A nanobody against a cyanobacterial 4'-phosphopantetheinyl transferase

The target was a protein of the 4'-phosphopantetheinyl transferase superfamily from Cyanophyceae, possibly a single domain of it. Enzymes of this family attach a phosphopantetheine arm to carrier proteins.

Target sequence: MFQDSVARTKIKGVGVDIASISRIAQLIKNYDRETLTTVFTAGELDYCSSASDLELAYTLCFAIKESVGKALATGLVDIDWHEIEAELNNDRPKICLHGKAHVREQKLGIKKWLVNWWEWECYVLVHVLAV

Starting nanobody (VHH): QVQLVESGGGLVQAGGSLRLSCAASERTLGGYIVGWFRQAPGKEREFVAAINLLSGRTDYADSVKGRFTISRDNNKNTISLQMNSLKPEDTAVYYCAAALLGAAFSNEKKVAHWGQGTQVTVSS

Backbone model:
């Protein structure tokens, strides 16, 4: 029954992103807090700055936001990036949308997000499904 | 401080092409989304196209998709807008604009820096 439900669930969107850990490390090092808060929520900044591998954590957050933006199919120019929030304090990241991103989520009929990610050398790969 | 200088505007016949350029300071490119707005006489300024300089991602207004292409020059700190299949309704002052990386660029209130604008006139 559960497998049949998942097999019949309509996918509302898909997004894939590959992000460079060194490029994101340069972002967090070289840009001020005003710039960083356009990208990251306060909760993401707090969690990532205290993570044991903070550059990986930031890179994962960034790649999730890019992937979600692709899955929403309108690009990210119509929403602020911090409206896409990644919660990393679990085994699998959780995605929470706010503001206009949430409105878009509702219009597309998206009920939940499935997130997979992998680290390989200096990159993070993220794959998200909107269902 | 970000400085944006547009060039390439002018008069063109309907169906023609025009290429706009925007020169931006090198030190500021990585932290911005950059693009174009336009304002026709008697109308509000509207989003045209954007490029995220960190990711390379581009986005377009529906009215210009398939006709306009935004790009950056890897050897120069220049953002270009190639405008093909121009229509009289594309007549406007075109502004280069920059907003902080994560900002909702299509909202002109989020734009931090504006160019002076360049006139594009499409004759029928």
């Amino acid at each position: 029954m559960f497998q049949d439900s998942v097999a019949r669930t309509k996918i509302k969107g898909v997004g894939v992103d590959i992000a460079s850990i060194s490029r994101i490390a340069q972002l967090i090092k070289n840009y001020d807090r005003e710039t960083l808060t356009t990208v990251f929520t306060a909760g993401e900044l707090d969690y990532c700055s205290s993570a044991s591998d903070l550059e990986l954590a930031y890179t994962l957050c960034f790649a999730i936001k890019e992937s979600v933006g692709k899955a929403l199919a309108t690009g990210l120019v119509d929403i602020d990036w911090h409206e896409i929030e990644a919660e990393l304090n679990n085994d699998r990241p959780k995605i929470c949308l706010h503001g206009k991103a949430h409105v878009r989520e509702q219009k597309l009929g998206i009920k939940k997000w499935l997130v997979n990610w992998w680290e390989w050398e200096c990159y993070v790969l993220v794959h998200v499904l909107a269902v | 401080q970000v400085q944006l200088v547009e060039s390439g505007g002018g008069l063109v016949q309907a169906g023609g092409s025009l290429r706009l350029s925007c020169a931006a300071s090198e030190r500021t490119l990585g932290g911005y989304i950059v693009g174009w707005f336009r304002q026709a006489p008697g109308k509000e300024r509207e989003f045209v196209a954007a490029i995220n300089l960190l990711s390379g991602r581009t986005d377009y207004a529906d009215s210009v998709k398939g006709r306009f292409t935004i790009s950056r020059d890897n050897n120069k700190n220049t953002i270009s807008l190639q405008m093909n299949s121009l229509k009289p309704e594309d007549t406007a002052v075109y502004y280069c604009a920059a907003a902080l990386l994560g900002a909702a660029f299509s909202n002109e209130k989020k734009v931090a820096h504006w160019g002076q604008g360049t006139q594009v006139t499409v004759s029928s």

The site combined helical target residues, including Arg23, Leu27, Thr38, Val39, Phe62, Glu66, Lys70 and Trp81, with loop residues at Tyr31 and from Thr74 to Asp80. Numbering runs sequentially along each chain, not by an antibody scheme. The nanobody met this surface mainly through its binding loops, CDR1, CDR2 and CDR3.

No experiment stands behind the structures or binding outcomes described here; all are predictions. Each mutant was made from the best design so far and compared with it, and all mutations were in the binder.

1. In the G102N mutant, the predicted interaction with the target was greatly weakened. Binder Gly102, in CDR3, had used its backbone to hydrogen-bond with target Thr38 and with the backbone of target Trp81. With asparagine there, the complex could not be modelled reliably. Such a close backbone approach may have left no room for a side chain, and the starting design was kept.

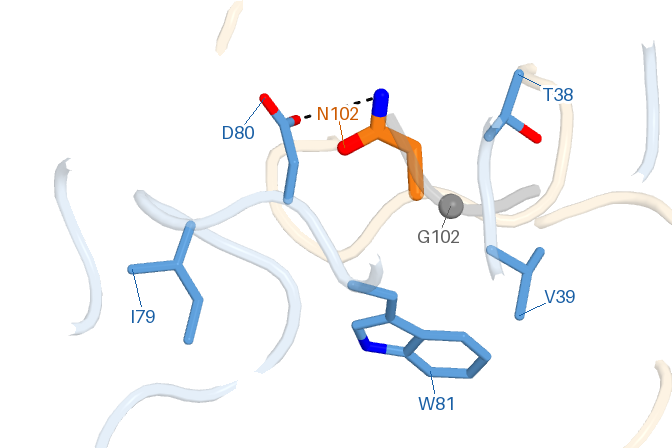
G102N near target Thr38, Val39 and Trp81, with the old side chain gray, the new one orange and target residues blue. Only one of the repeated predictions is pictured each time, with dashes for its possible hydrogen bonds; the discussion ignores those that don't recur across predictions.

2. Taken on its own, G102W appeared to disfavor predicted binding strongly. Tryptophan replaced the same glycine beside target Thr38 and Trp81, and again no dependable arrangement emerged. Since a modest polar residue and a large aromatic one fared alike, the position probably needed glycine's small size or its unusual backbone freedom. Gly102 stayed.

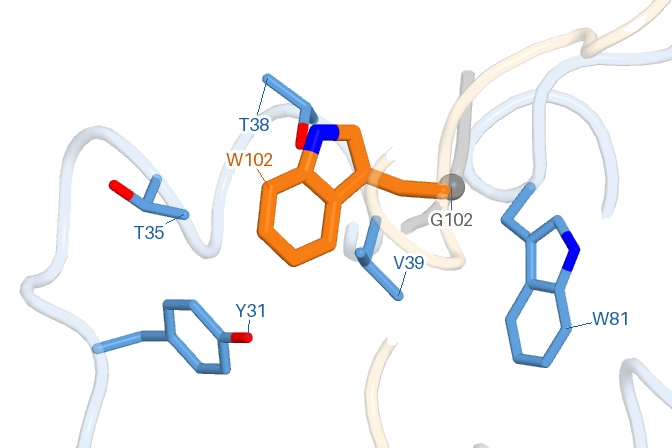
G102W with target Thr35, Thr38, Val39 and Trp81.

3. With N52V, predicted binding improved. In CDR2, binder Asn52 had only grazed target Trp81, whereas valine rested against it, and a nonpolar side chain plausibly suited the indole ring better than an amide. Binder Leu54 also reached target Ile24, and the backbone of binder Leu101 bonded to target Thr38. The gain came even though binder Arg57 lost its salt bridge to target Glu66 and lay near the positive target Lys70. This became the best design so far.

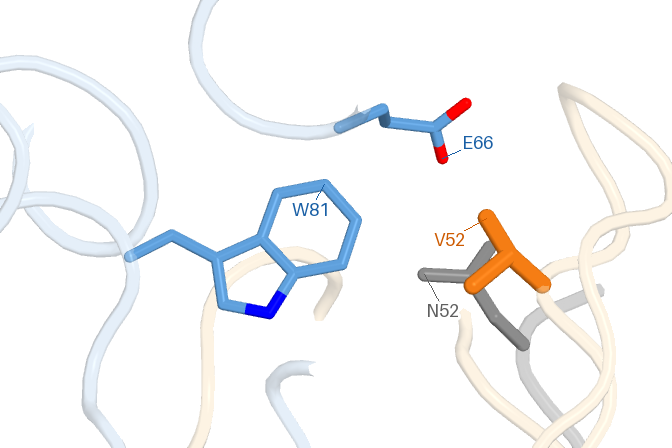
N52V with target Glu66 and Trp81.

4. In the mutant combining L101D, G102S and F105V, the predicted interaction was far weaker. Binder Leu101 had nestled among target Leu27, Val39, Phe62 and Trp81, while binder Phe105 had made a backbone hydrogen bond with target Val77. The mutant could not be placed with confidence. Burying aspartate among nonpolar residues would be costly, but losing Gly102 might have been enough, so the blame could not be divided. None of these mutations was kept.

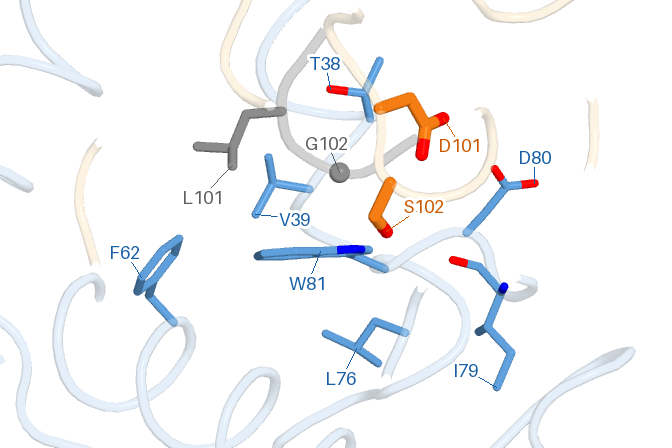
L101D and G102S overlaid on the earlier design's pose, with target Thr38, Val39, Phe62 and Trp81.

5. By itself, I33T appeared roughly binding-neutral in the prediction. Binder Ile33, in CDR1, had leaned on target Trp81, while the smaller, more polar threonine made no lasting contact. Binder Arg57 regained its salt bridge to target Glu66, and binder Leu54 and Leu101 lost their respective contacts with target Ile24 and Phe62. These shifts may have cancelled out, or may each have mattered little. The best design so far was unchanged.

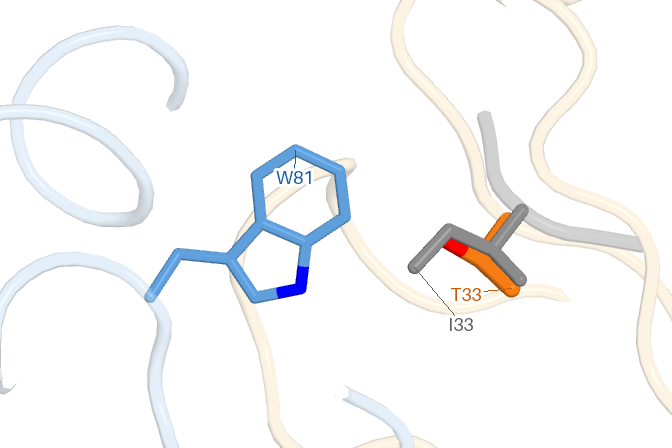
I33T with target Trp81.

6. With L54Y, S55T and G102L, predicted binding weakened sharply. Binder Leu54 had lain against target Arg23, Ile24 and Phe62, and binder Ser55 had hydrogen-bonded to target Glu66. No trustworthy model of the new complex was obtained. Larger residues could have crowded CDR2, but with Gly102 also replaced, the result said little about positions 54 and 55. The mutant was dropped.

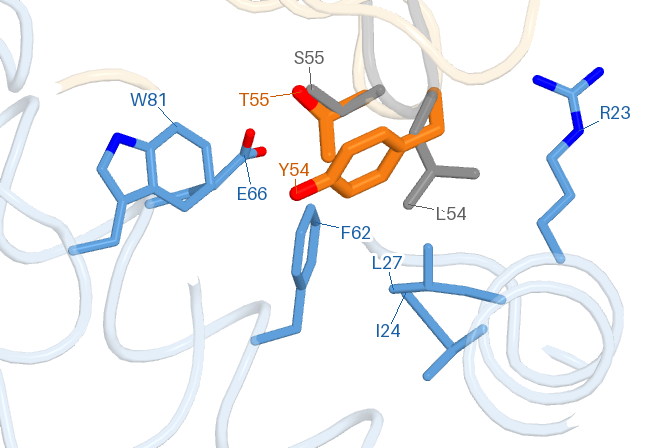
L54Y and S55T overlaid on the earlier design's pose, with target Arg23, Ile24, Phe62 and Glu66.

7. In the G30I mutant, the predicted interaction was strengthened. Binder Gly30, in CDR1, had scarcely reached target Tyr31, whereas isoleucine lay against target Arg23 and Gln26. Both have carbon-rich stems that can accommodate a nonpolar neighbor, and a branched residue may also have steadied the loop. Binder Leu54 added contact with target Leu27, and binder Ser55 with target Phe62, although binder framework Arg72 came near the like-charged target Arg23. G30I was carried forward alongside N52V.

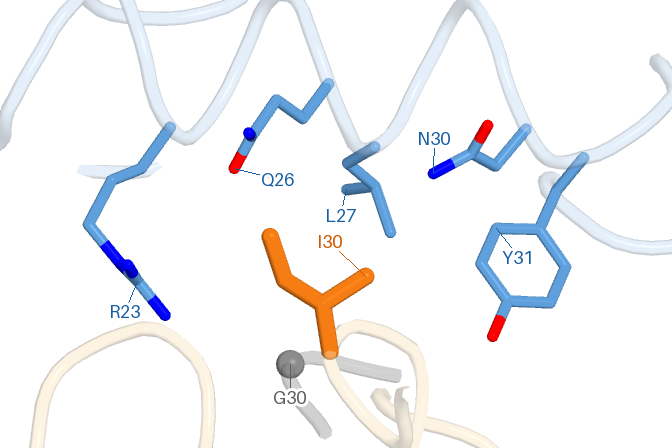
G30I with target Arg23, Gln26, Leu27 and Tyr31.

8. Taken together, L100M, A103V and S106E appeared to disfavor predicted binding strongly. In CDR3, binder Met100 touched target Tyr31 and Thr35 where leucine had touched Thr35 and Thr38, and binder Val103 now pressed against target Thr38. Binder Ser106 had hydrogen-bonded to the target's Val77 backbone and to Asp78. Glutamate lost those bonds and put a negative charge beside that aspartate. This was a plausible cause, although no mutation was tested separately, and all were discarded.

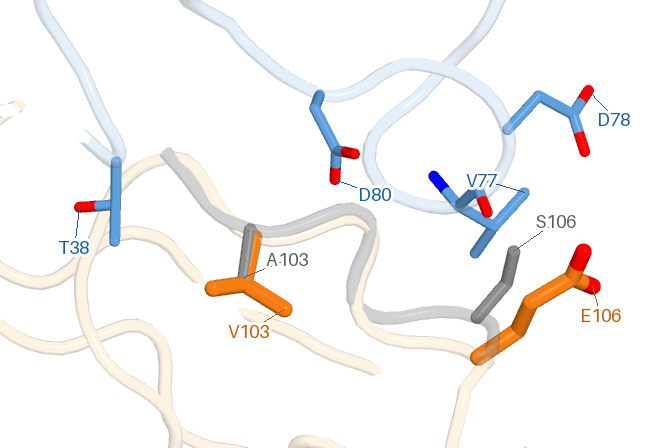
S106E and A103V with target Thr38, Val77, Asp78 and Asp80.

9. With L101A, predicted binding fell steeply. Alanine kept the backbone hydrogen bond to target Thr38 but gave up leucine's contacts with target Leu27, Val39, Phe62 and Trp81. Neighboring contacts slipped too, including that of binder Leu54 with target Leu27. Shortening this side chain probably left a hydrophobic pocket unfilled, and the surviving backbone bond did not compensate. Leu101 was retained.

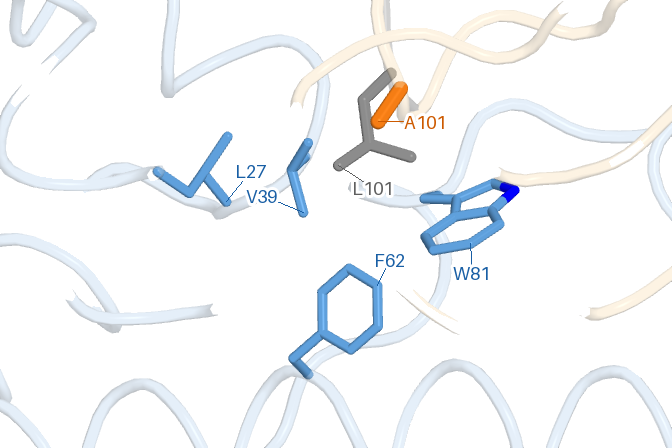
L101A with target Leu27, Val39, Phe62 and Trp81.

10. In the L53W mutant, the predicted interaction was essentially preserved. Binder Leu53, in CDR2, had only brushed target Arg23, and tryptophan found no consistent partner, so the extra bulk apparently stayed outside the interface. Binder Ser106 lost its hydrogen bond to target Asp78 without evident cost. The mutation was not adopted.

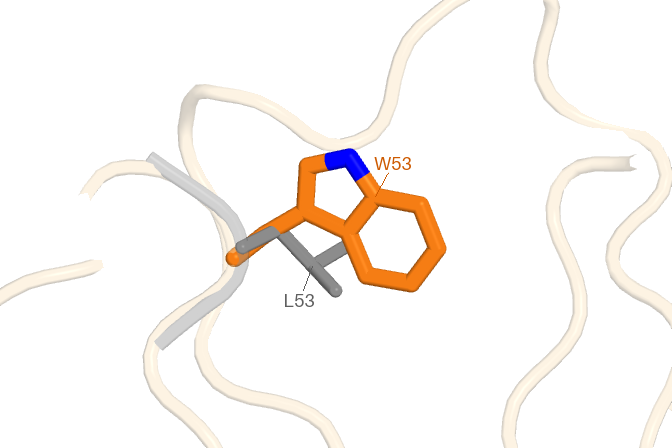
L53W, with no target residue close enough to be drawn.

11. As a set, I33T, V34L and R57Y appeared to favor predicted binding. Neither binder Thr33 nor Leu34, both in CDR1, made sustained contact with the target. In CDR2, binder Arg57 had lain against target Glu66 and Lys70, its charge close to the lysine's. Tyrosine kept both contacts, removed the like-charge pairing and reached target Leu76. That made R57Y the likeliest contributor, especially as I33T had earlier been neutral, but an internal effect of V34L could not be excluded. The triple mutant became the best design so far.

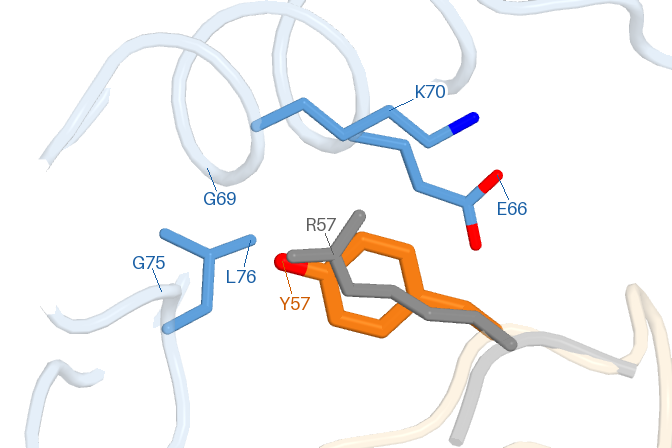
R57Y with target Glu66, Lys70, Gly75 and Leu76.

12. With Y32I, predicted binding weakened greatly. Tyrosine and isoleucine at this CDR1 position both made only glancing contact with target Tyr31, so direct contacts did not explain the drop. Elsewhere, binder Gly31 lost its backbone hydrogen bond to target Tyr31, binder Ser55 left target Phe62, and binder Leu100 left target Thr35. The binder's tyrosine may have supported the shape of the loops, and it was kept.

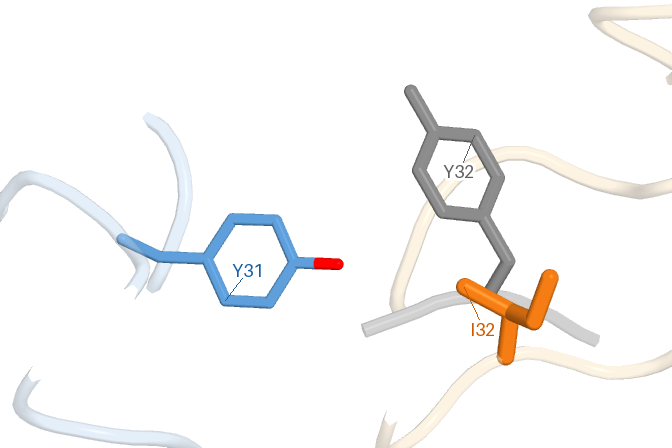
Y32I with target Tyr31.

13. In the mutant carrying I30T, G102L and S106A, the predicted interaction was much weaker. Binder Ile30 had touched target Gln26, Gly102 had bonded to the target's Trp81 backbone, and Ser106 to its Val77 backbone. The new complex could not be confidently modelled. This fitted the earlier Gly102 replacements, leaving the separate effects of I30T and S106A unknown. The mutant was set aside.

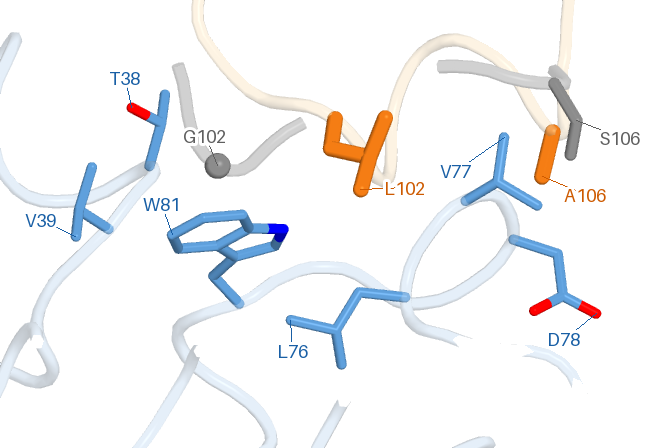
G102L and S106A overlaid on the earlier design's pose, with target Thr38, Val77, Asp78 and Trp81.

14. Taken on its own, A104M appeared about neutral for predicted binding. Binder Ala104, in CDR3, had touched target Asp78 and Ile79 and bonded through its backbone to target Asp80. Methionine preserved all this and extended along target Asp80 and Lys100. A flexible nonpolar chain probably gained little from lying over charged residues, and alanine remained.

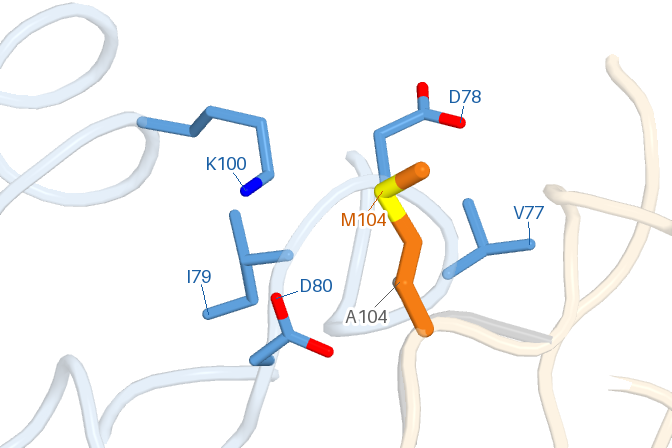
A104M with target Asp78, Ile79, Asp80 and Lys100.

15. With D59N, predicted binding held steady. Binder Asp59, in CDR2, had hydrogen-bonded to the backbone of target Leu76 and Val77. Asparagine lost those bonds but still rested against Val77. The bonds may have been worth little once the cost of stripping water from a carboxylate was paid. The best design so far kept Asp59.

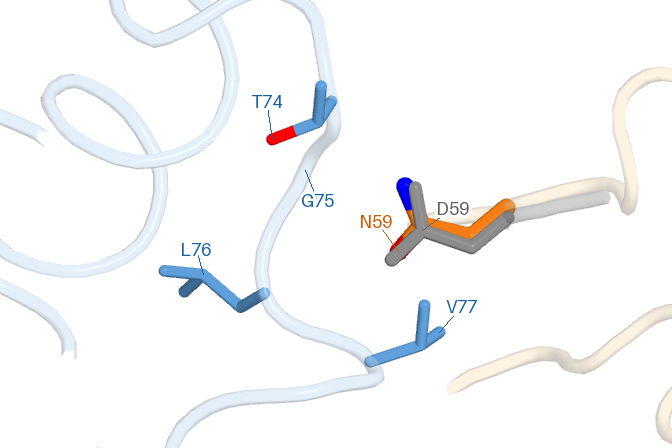
D59N with target Gly75, Leu76 and Val77.

16. In the I30V mutant, the predicted interaction was largely preserved. Binder Ile30 had contacted target Gln26, while the shorter valine settled against target Tyr31. This suggested that a branched nonpolar residue here mattered more than its exact partner. Ile30 stayed.

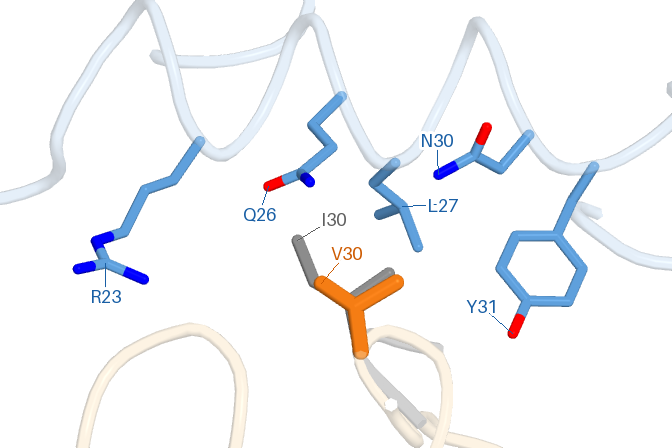
I30V with target Arg23, Gln26 and Tyr31.

17. Taken together, S55M, L101S and G102R appeared to disfavor predicted binding strongly. They removed the binder hydroxyl that had bonded to target Glu66, the leucine that had filled the pocket by target Phe62, and the glycine beside target Trp81. No reliable complex was predicted. Either CDR3 mutation might have sufficed, given the earlier single mutants, so S55M could not be judged. None was kept.

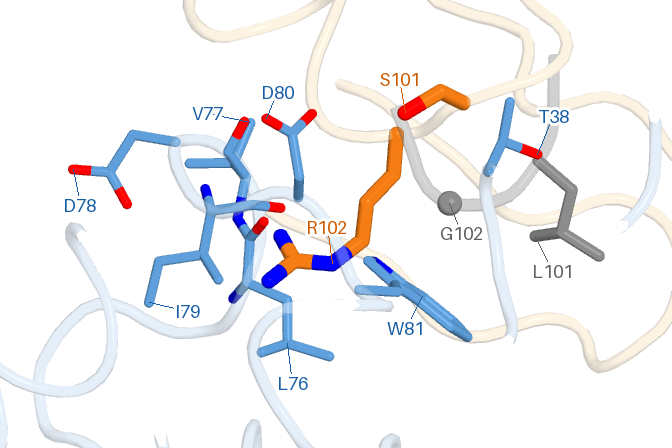
G102R and L101S overlaid on the earlier design's pose, with target Thr38, Ile79, Asp80 and Trp81.

The best design overall came from mutant 11 and carried G30I, I33T, V34L, N52V and R57Y. It was predicted to bind far better than the starting nanobody, with a confidently modelled interface.

Final sequence: QVQLVESGGGLVQAGGSLRLSCAASERTLIGYTLGWFRQAPGKEREFVAAIVLLSGYTDYADSVKGRFTISRDNNKNTISLQMNSLKPEDTAVYYCAAALLGAAFSNEKKVAHWGQGTQVTVSS

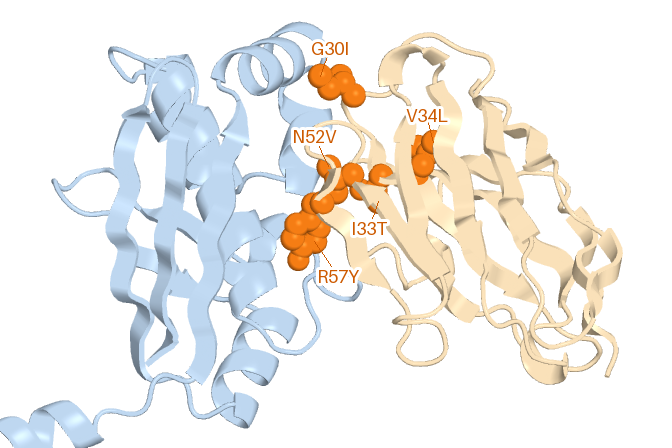
The whole final complex, with the target pale blue, the binder pale orange and side chains that differ from the start as orange spheres.

For this target, the predictions favored a CDR3 with binder Leu101 filling the pocket of target Leu27, Val39, Phe62 and Trp81, followed by Gly102 against the Trp81 backbone. Binder residues 104 to 106 hydrogen-bonded along the target loop from Val77 to Asp80, and binder Lys110 paired with Asp80, although its contribution was never tested. Around this core, the predictions favored valine at binder position 52, isoleucine or valine at 30, tyrosine at 32 and, less certainly, tyrosine at 57. Binder Leu54 and Ser55 also sat in the interface but were never varied alone.

The predictions argued against replacing binder Gly102, shrinking Leu101, exchanging Tyr32 for isoleucine and, more tentatively, placing an acidic residue at 106 beside target Asp78. Extra bulk at binder positions 53 and 104 was tolerated but brought no predicted gain.